Side-chain swaps in a minibinder against a HIT domain-containing protein

The surface covered by the binder was a hydrophobic patch with charged edges, formed largely by an N-terminal helix, the loop after it and a segment near the C-terminus. It belonged to a HIT domain-containing protein from Actinomycetota, and the sequence used may be one domain of that protein. All structures and effects described here were predicted computationally, and none was checked by experiment.

Target sequence: MATLFTRIITGELPGTFVFQDEHCVAFMTINPISRGHLLVVPRLEVDQWTDLPDDVSQHCFSVSKLIASAQKQALGCTRVALIIAGFEVPHCHIHVIPAESIDDVSFANAAQQVDFNDLASIAQQISIHLN

Starting 67-residue binder: MKYPHEELIRKAEKRLAQPDVTPENKLMMRIFIDFFKSALEANGGELDAANETEAKQLRVIDELLNQ

Predicted complex (target, then binder):
């Protein structure tokens, strides 16, 4: 069965994309810890990042760095945090989180719902700084 | 066939109230609900089964509602 993230990638579920290439995508989370929080997701359906082929994991890290730089330019955040957890969806994903303090890396602070119009605006702001 | 966002929200919220929904299916339904509510704020409408992308979304929401 296709995972939730594969269904976003295929358009079966709505998603707000910031980046796409042959190996991975990046889209806004619906449970942000901070403004601009997004996920970098390999197209390959592998549950745990430790089981990814090395070239896929290295590529996703490089994309995460690229996007984090764009977040800093677009949003003015002091830092960008990376977290790989993976307890809810069995599809590896990297949380890329604009951060001002340690509170911005706590999932206890994640929003319960989002306005997709806000996500579209934020994604556009970040996308301007890619390429 | 056209499916109003308001009706899809109502059905999804009713399904979520049932105790037998898996965590991943809850998350998928939450994605649709937030998406449809955002669309209603922006001038609401419907999913159209003749649109290829919207047909895919209708198939998933129908699957979720009938589990």
């Amino acid at each position: 069965m296709a995972t939730l993230f594969t269904r976003i990638i295929t358009g079966e579920l709505p998603g707000t994309f910031v980046f796409q290439d042959e190996h991975c995508v990046a889209f806004m989370t619906i449970n942000p810890i901070s403004r601009g929080h997004l996920l970098v997701v390999p197209r390959l359906e592998v549950d745990q990042w430790t089981d990814l082929p090395d070239d896929v994991s290295q590529h996703c890290f490089s994309v995460s760095k690229l996007i984090a730089s764009a977040q800093k330019q677009a949003l003015g955040c002091t830092r960008v945090a990376l977290i790989i957890a993976g307890f809810e969806v069995p599809h590896c994903h990297i949380h890329v989180i604009p951060a001002e303090s340690i509170d911005d890396v706590s999932f206890a602070n994640a929003a319960q719902q989002v306005d997709f119009n806000d996500l579209a605006s934020i994604a556009q702001q970040i996308s301007i700084h890619l390429n | 066939m056209k499916y109003p966002h308001e009706e899809l929200i109502r059905k999804a919220e009713k399904r979520l109230a049932q105790p037998d929904v898996t965590p991943e299916n809850k998350l998928m339904m939450r994605i649709f609900i937030d998406f449809f509510k955002s669309a209603l704020e922006a001038n609401g409408g419907e999913l159209d089964a003749a649109n290829e992308t919207e047909a895919k979304q209708l198939r998933v929401i129908d699957e979720l509602l009938n589990q």

Binder helix 2 laid L27, M28, I31, F32 and F35 across target L4, L13, P14, I30 and F116, while helix 3 ran beside target R7, T10 and E12. Each round applied swaps to the working design, the best one obtained up to that point.

Round 1. As for E24K+I31L, the binder ended up with far weaker predicted binding than the starting design. In helix 2, E24 had rested against target L4 and hydrogen-bonded to its backbone, whereas K24 only grazed target M1 and A2. L31 also left L4, reaching target L13 and F116 instead, and binder D34 lost its hydrogen bond to target V114. A loosened hold on L4 was a plausible cause.

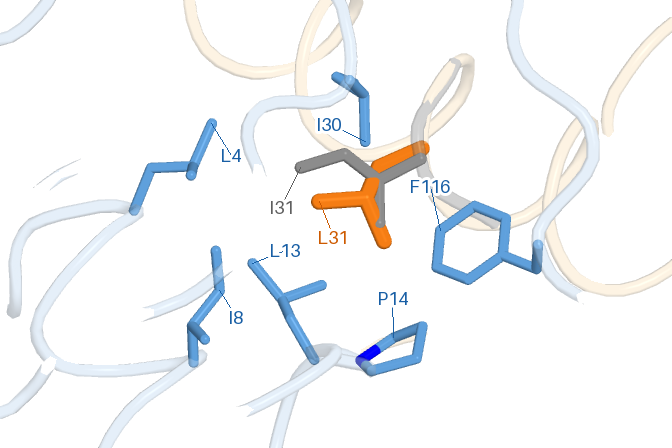
I31L, with the old side chain in gray, the new one in orange and target residues, including L4, L13, P14 and I30, in blue. In every panel, a dashed line is a polar contact in that particular model; the text follows the consensus of the predictions, so the two can differ.

Round 2. E24L+Q57N counted as a large loss in predicted binding. No reliable binding arrangement emerged, so the new contacts were unknown. A leucine side chain could not replace the hydrogen bond from E24 to target L4, and asparagine shortened a helix 3 residue that had lain against target E12.

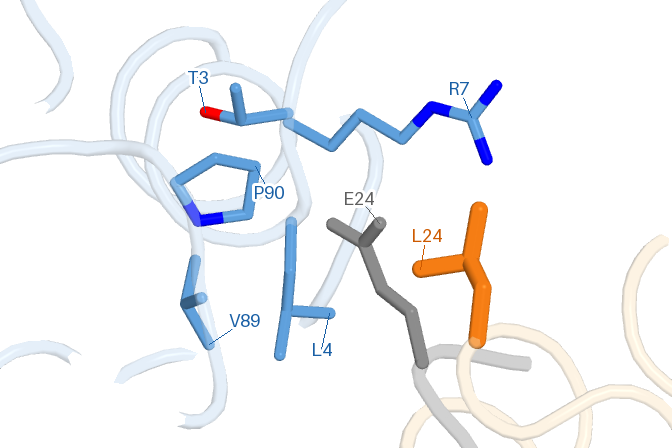
E24L beside target T3, L4, R7 and V89.

Round 3. If tested, E24S+L27I+M28F+T53K would be expected to fall far behind the working design. The variant could not be placed on the target with confidence. Binder E24, L27 and M28 had all touched target L4, so reshaping them together may have spoiled the fit around it. T53, in helix 3, had only brushed target G11.

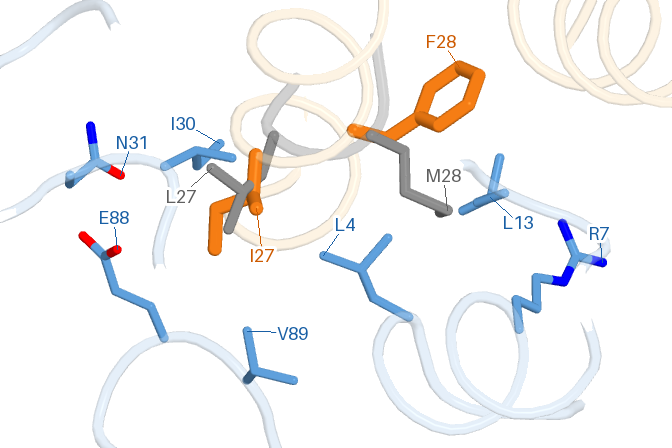
L27I+M28F near target L4, R7, L13 and I30.

Round 4. In the M28V+R30Y+T53H+K56R variant, the modelled association was much weaker than in the working design, and its geometry was uncertain. Short, branched valine probably could not span target L4 and L13 as M28 had. The other swaps altered binder K56, which had hydrogen-bonded to the backbone of target T10, and the peripheral R30 and T53, so the cause was not isolated.

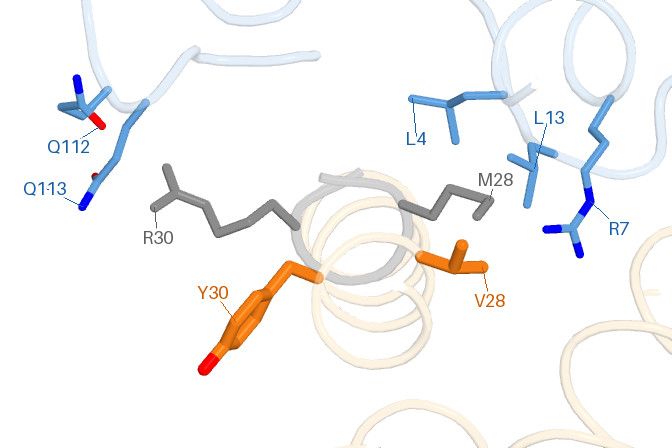
M28V+R30Y with target L4, L13, Q112 and Q113.

Round 5. The computed verdict on E24F+Q57I was greatly reduced binding, with no dependable model of the complex. As in round 2, a hydrophobic residue replaced the glutamate that had bonded to the backbone of target L4, and an aromatic ring appeared to be no substitute either. Binder position 57 also became nonpolar next to the charged target E12.

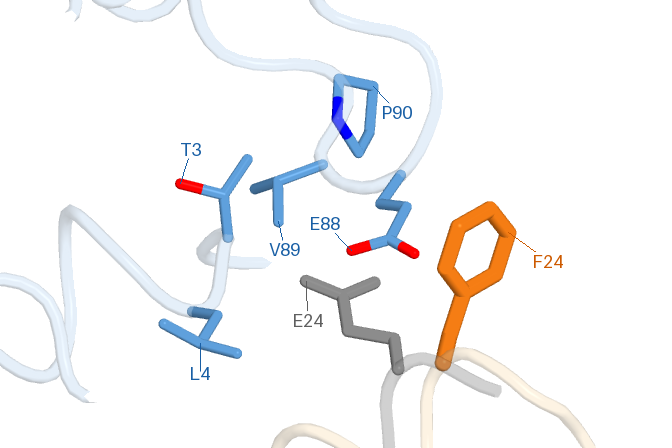
E24F, laid onto the earlier design's pose, near target L4, E88, V89 and P90.

Round 6. As for E24Q+R30I+E63I, predicted binding ended up far worse, and the binder's position was unresolved. Isoleucine could not form the salt bridge that E63, in helix 3, had made with target R7. Glutamine kept the size of binder E24 but not its charge, and either loss could have mattered, as could the swap at R30.

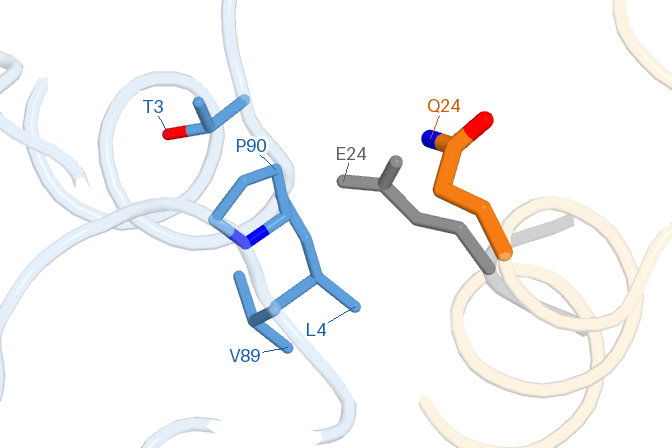
E24Q, superimposed on the earlier design's pose, with target T3, L4, V89 and P90.

Round 7. M29L+D34N+F35Y counted as roughly neutral for predicted binding and was not carried forward. Binder position 29 made no lasting target contact before or after. N34 kept the hydrogen bond to the backbone of target V114, and Y35 lay against target P14 and F116 as phenylalanine had. These conservative helix 2 swaps apparently preserved the interface without adding to it.

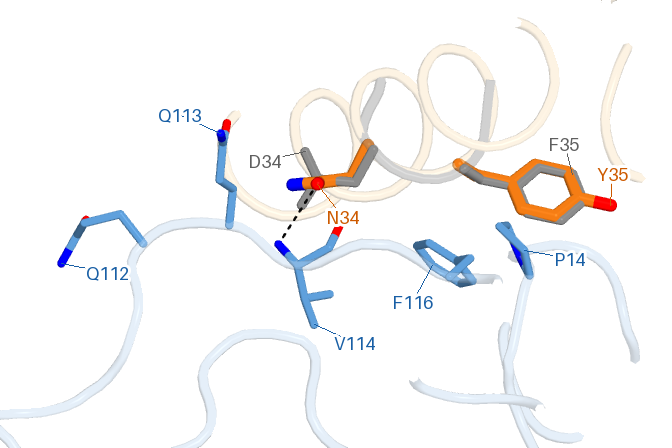
D34N+F35Y beside target P14, Q113, V114 and F116.

Round 8. If tested, R30K+I31E+F32P+V60T would be expected to trail the working design by a wide margin. No trustworthy complex was obtained. Glutamate put a charge where binder I31 had sat among target L4, P14 and I30. Proline removed the ring that had covered target L13 and P14 and, lacking a backbone NH, probably distorted helix 2.

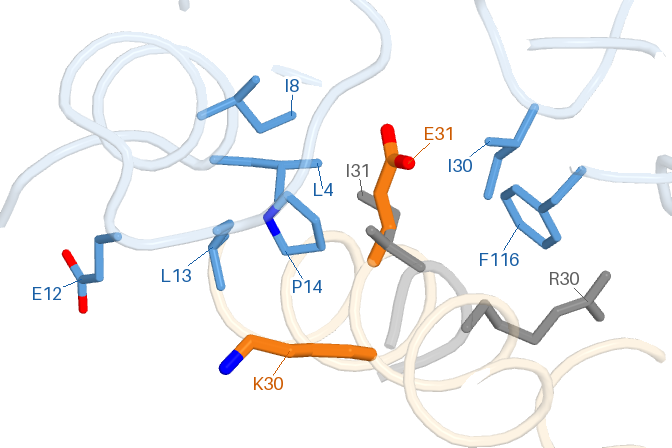
I31E+R30K with target L4, I8, P14 and I30.

Round 9. In the M28F+F32I+D34M variant, modelled binding was far weaker than in the working design. Binder F28 added contact with target R7, but I32 no longer held target L13 and P14. M34 gave up the hydrogen bond to target V114, and binder S38 lost its bonds to target D115, F116 and N117. New contacts from binder P23 and E24 to the target's E88–V89 loop suggested that the helix had shifted, and they did not compensate.

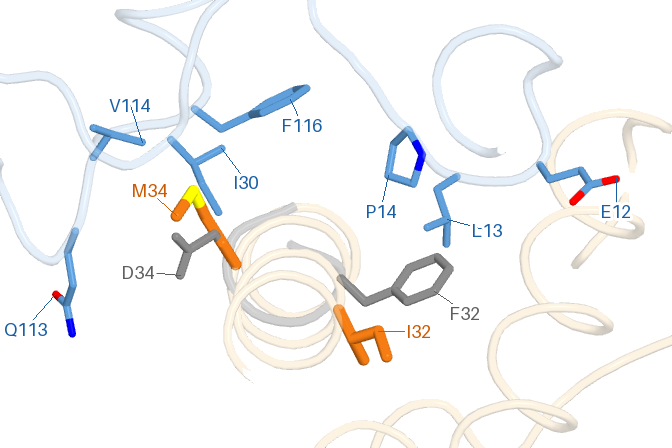
D34M+F32I near target L13, P14, I30 and V114.

Round 10. The computed verdict on I31R+D34F was improved binding, and this became the working design. Unlike I31, R31 missed target L4, but it kept target I30, reached I8 and hydrogen-bonded to the backbone of P14. Arginine's long aliphatic stem and polar tip seemed to suit this site. F34 traded the hydrogen bond to target V114 for hydrophobic contact with target I30, V114, F116 and L119. The gain came although binder S38 lost its hydrogen bonds, and neither swap could be credited alone.

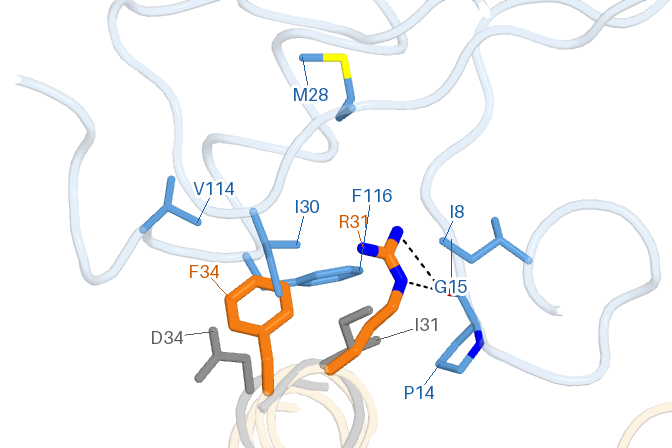
I31R+D34F among target I8, P14, I30, V114 and F116.

Round 11. As for F35Q+K56R, the binder ended up with far poorer predicted binding than the new working design and no reliable placement. F35 had been nestled among target P14, G15, I30 and F116, a largely nonpolar site that flexible, polar glutamine probably filled badly. K56R kept the positive charge beside target E12, although it too may have contributed.

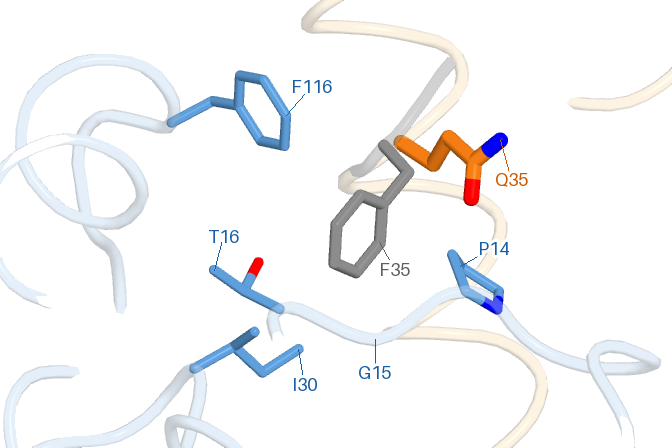
F35Q with target P14, G15, I30 and F116.

Round 12. F34M+K56Q+Q57Y+E63Y counted as a severe setback for predicted binding, and the new contacts could not be established. Besides removing the ring at binder position 34, the swaps rewrote the polar face of helix 3. K56 had touched target E12, Q57 had bonded to the backbone of target G11, and E63 had paired with target R7. Losing this complementarity was a likely contributor.

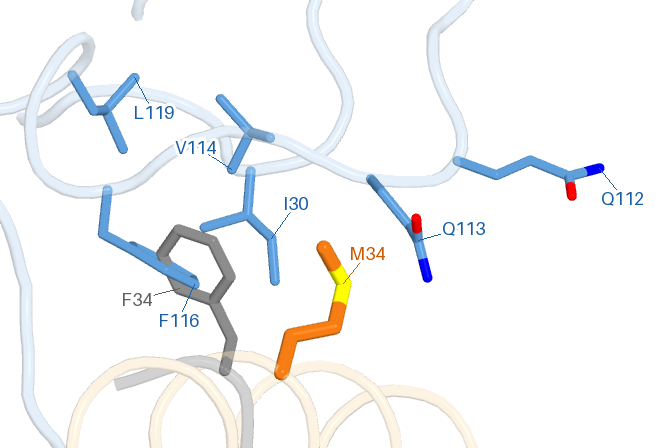
F34M beside target I30, V114, F116 and L119.

Round 13. If tested, M28N+F35L+E63K would be expected to come out far behind the working design. Its binding geometry remained uncertain. Short, polar asparagine was a poor chemical match for the place of binder M28 against target L4, R7 and L13, and leucine lacked the flat ring of F35. Lysine at binder position 63 could also have repelled target R7.

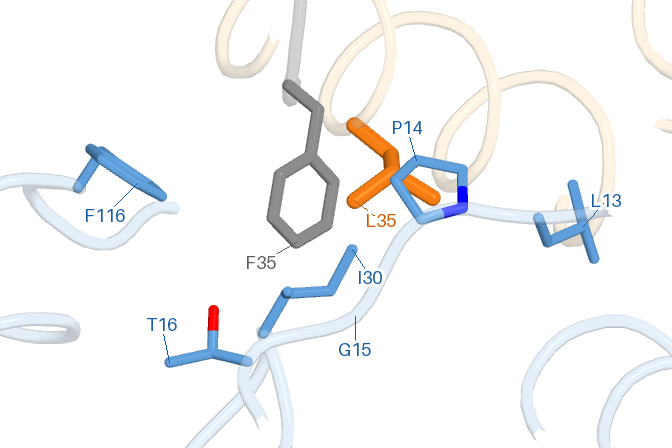
F35L, laid onto the earlier design's pose, near target P14, G15, I30 and F116.

Round 14. In the F34A+F35Y+E41K variant, modelled binding was stronger than in the working design, which it replaced. Of the target residues that F34 had touched, A34 retained only F116. Y35 kept the contacts of F35 and added hydrogen bonds to the side chain and backbone of target T16, while binder position 41 remained without a stable partner. F35Y had been part of a neutral variant in round 7, so any benefit from its hydroxyl may have depended on its neighbours.

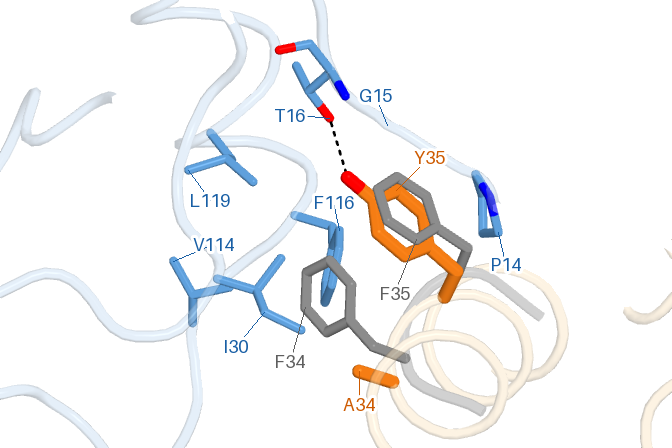
F35Y+F34A with target P14, T16, I30 and F116.

Round 15. The computed verdict on R31I+F32L+Q57H was reduced binding, and the swaps were discarded. I31 regained target L4 but lost target I8 and the hydrogen bond to P14. L32 still touched target L13 and P14, and H57 moved onto them from target G11 and E12. Binder Y35 lost its bonds to target T16, while S38 recovered its original ones. Removal of the arginine or of the F32 ring may have explained the decline.

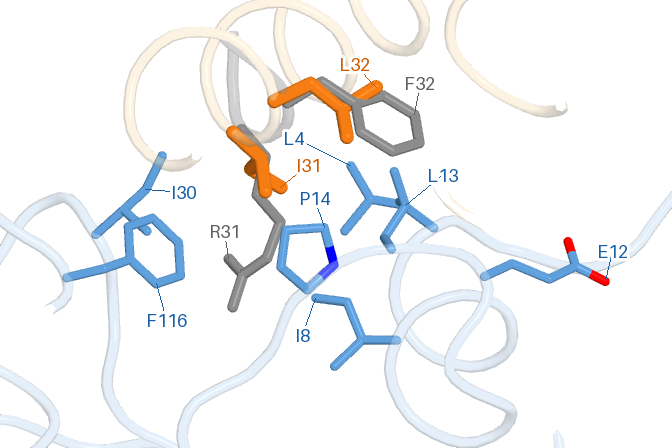
R31I+F32L among target L4, I8, L13, P14 and I30.

Round 16. As for E46A+E54D+Q57H+V60A, the binder ended up with better predicted binding and became the working design. H57 kept glutamine's hydrogen bond to the backbone of target G11 and its contact with E12, and also reached target L13 and P14. A60 only skimmed target R7 and E12, where valine had packed, perhaps leaving room for the histidine ring. Binder positions 46 and 54 made no persistent target contact. Binder Y35 again lost target T16 as S38 regained hydrogen bonds, so that exchange did not explain the difference from round 15.

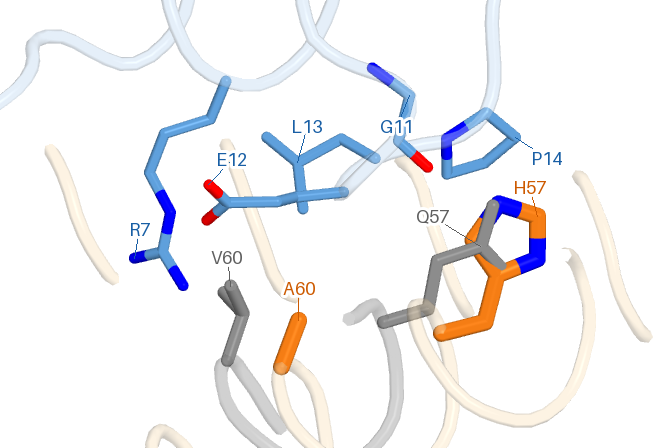
Q57H+V60A beside target R7, G11, E12, L13 and P14.

The best design came from round 16 and carried I31R+D34A+F35Y+E41K+E46A+E54D+Q57H+V60A relative to the start. It was predicted to bind far better than the starting design, and its confidently modelled interface included a salt bridge from binder K41 to target D115.

Final sequence: MKYPHEELIRKAEKRLAQPDVTPENKLMMRRFIAYFKSALKANGGALDAANETDAKHLRAIDELLNQ

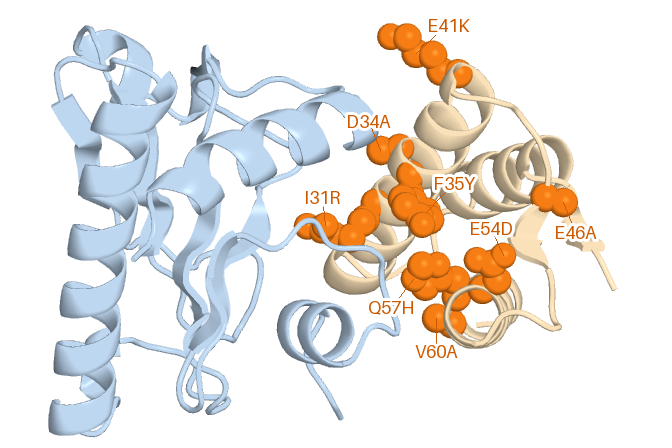
The whole final complex, with the target in pale blue, the binder in pale orange and side chains that differ from the start as orange spheres.

Overall, the predictions favored a hydrophobic centre on binder helix 2, with L27 and M28 against target L4, an aromatic F32 over target L13 and P14, and an aromatic residue at 35 against target P14 and F116. At binder position 31 they favored arginine, which combined packing with a backbone hydrogen bond, whereas position 34 accepted side chains as different as phenylalanine and alanine. Around this centre they favored polar binder residues matched to the target: E24 to the L4 backbone, S38 and K41 to D115, K56 and H57 to the T10 and G11 backbone, and E63 to R7.

Every variant that replaced binder E24, M28, F32, K56 or E63, or removed the ring at 35, was predicted to bind worse, although each carried several swaps that could share the blame. On that evidence, the changes to avoid were loss of the acids at 24 and 63, small or polar residues at 28, non-aromatic residues at 32 and 35, an acid at 31, and proline within helix 2.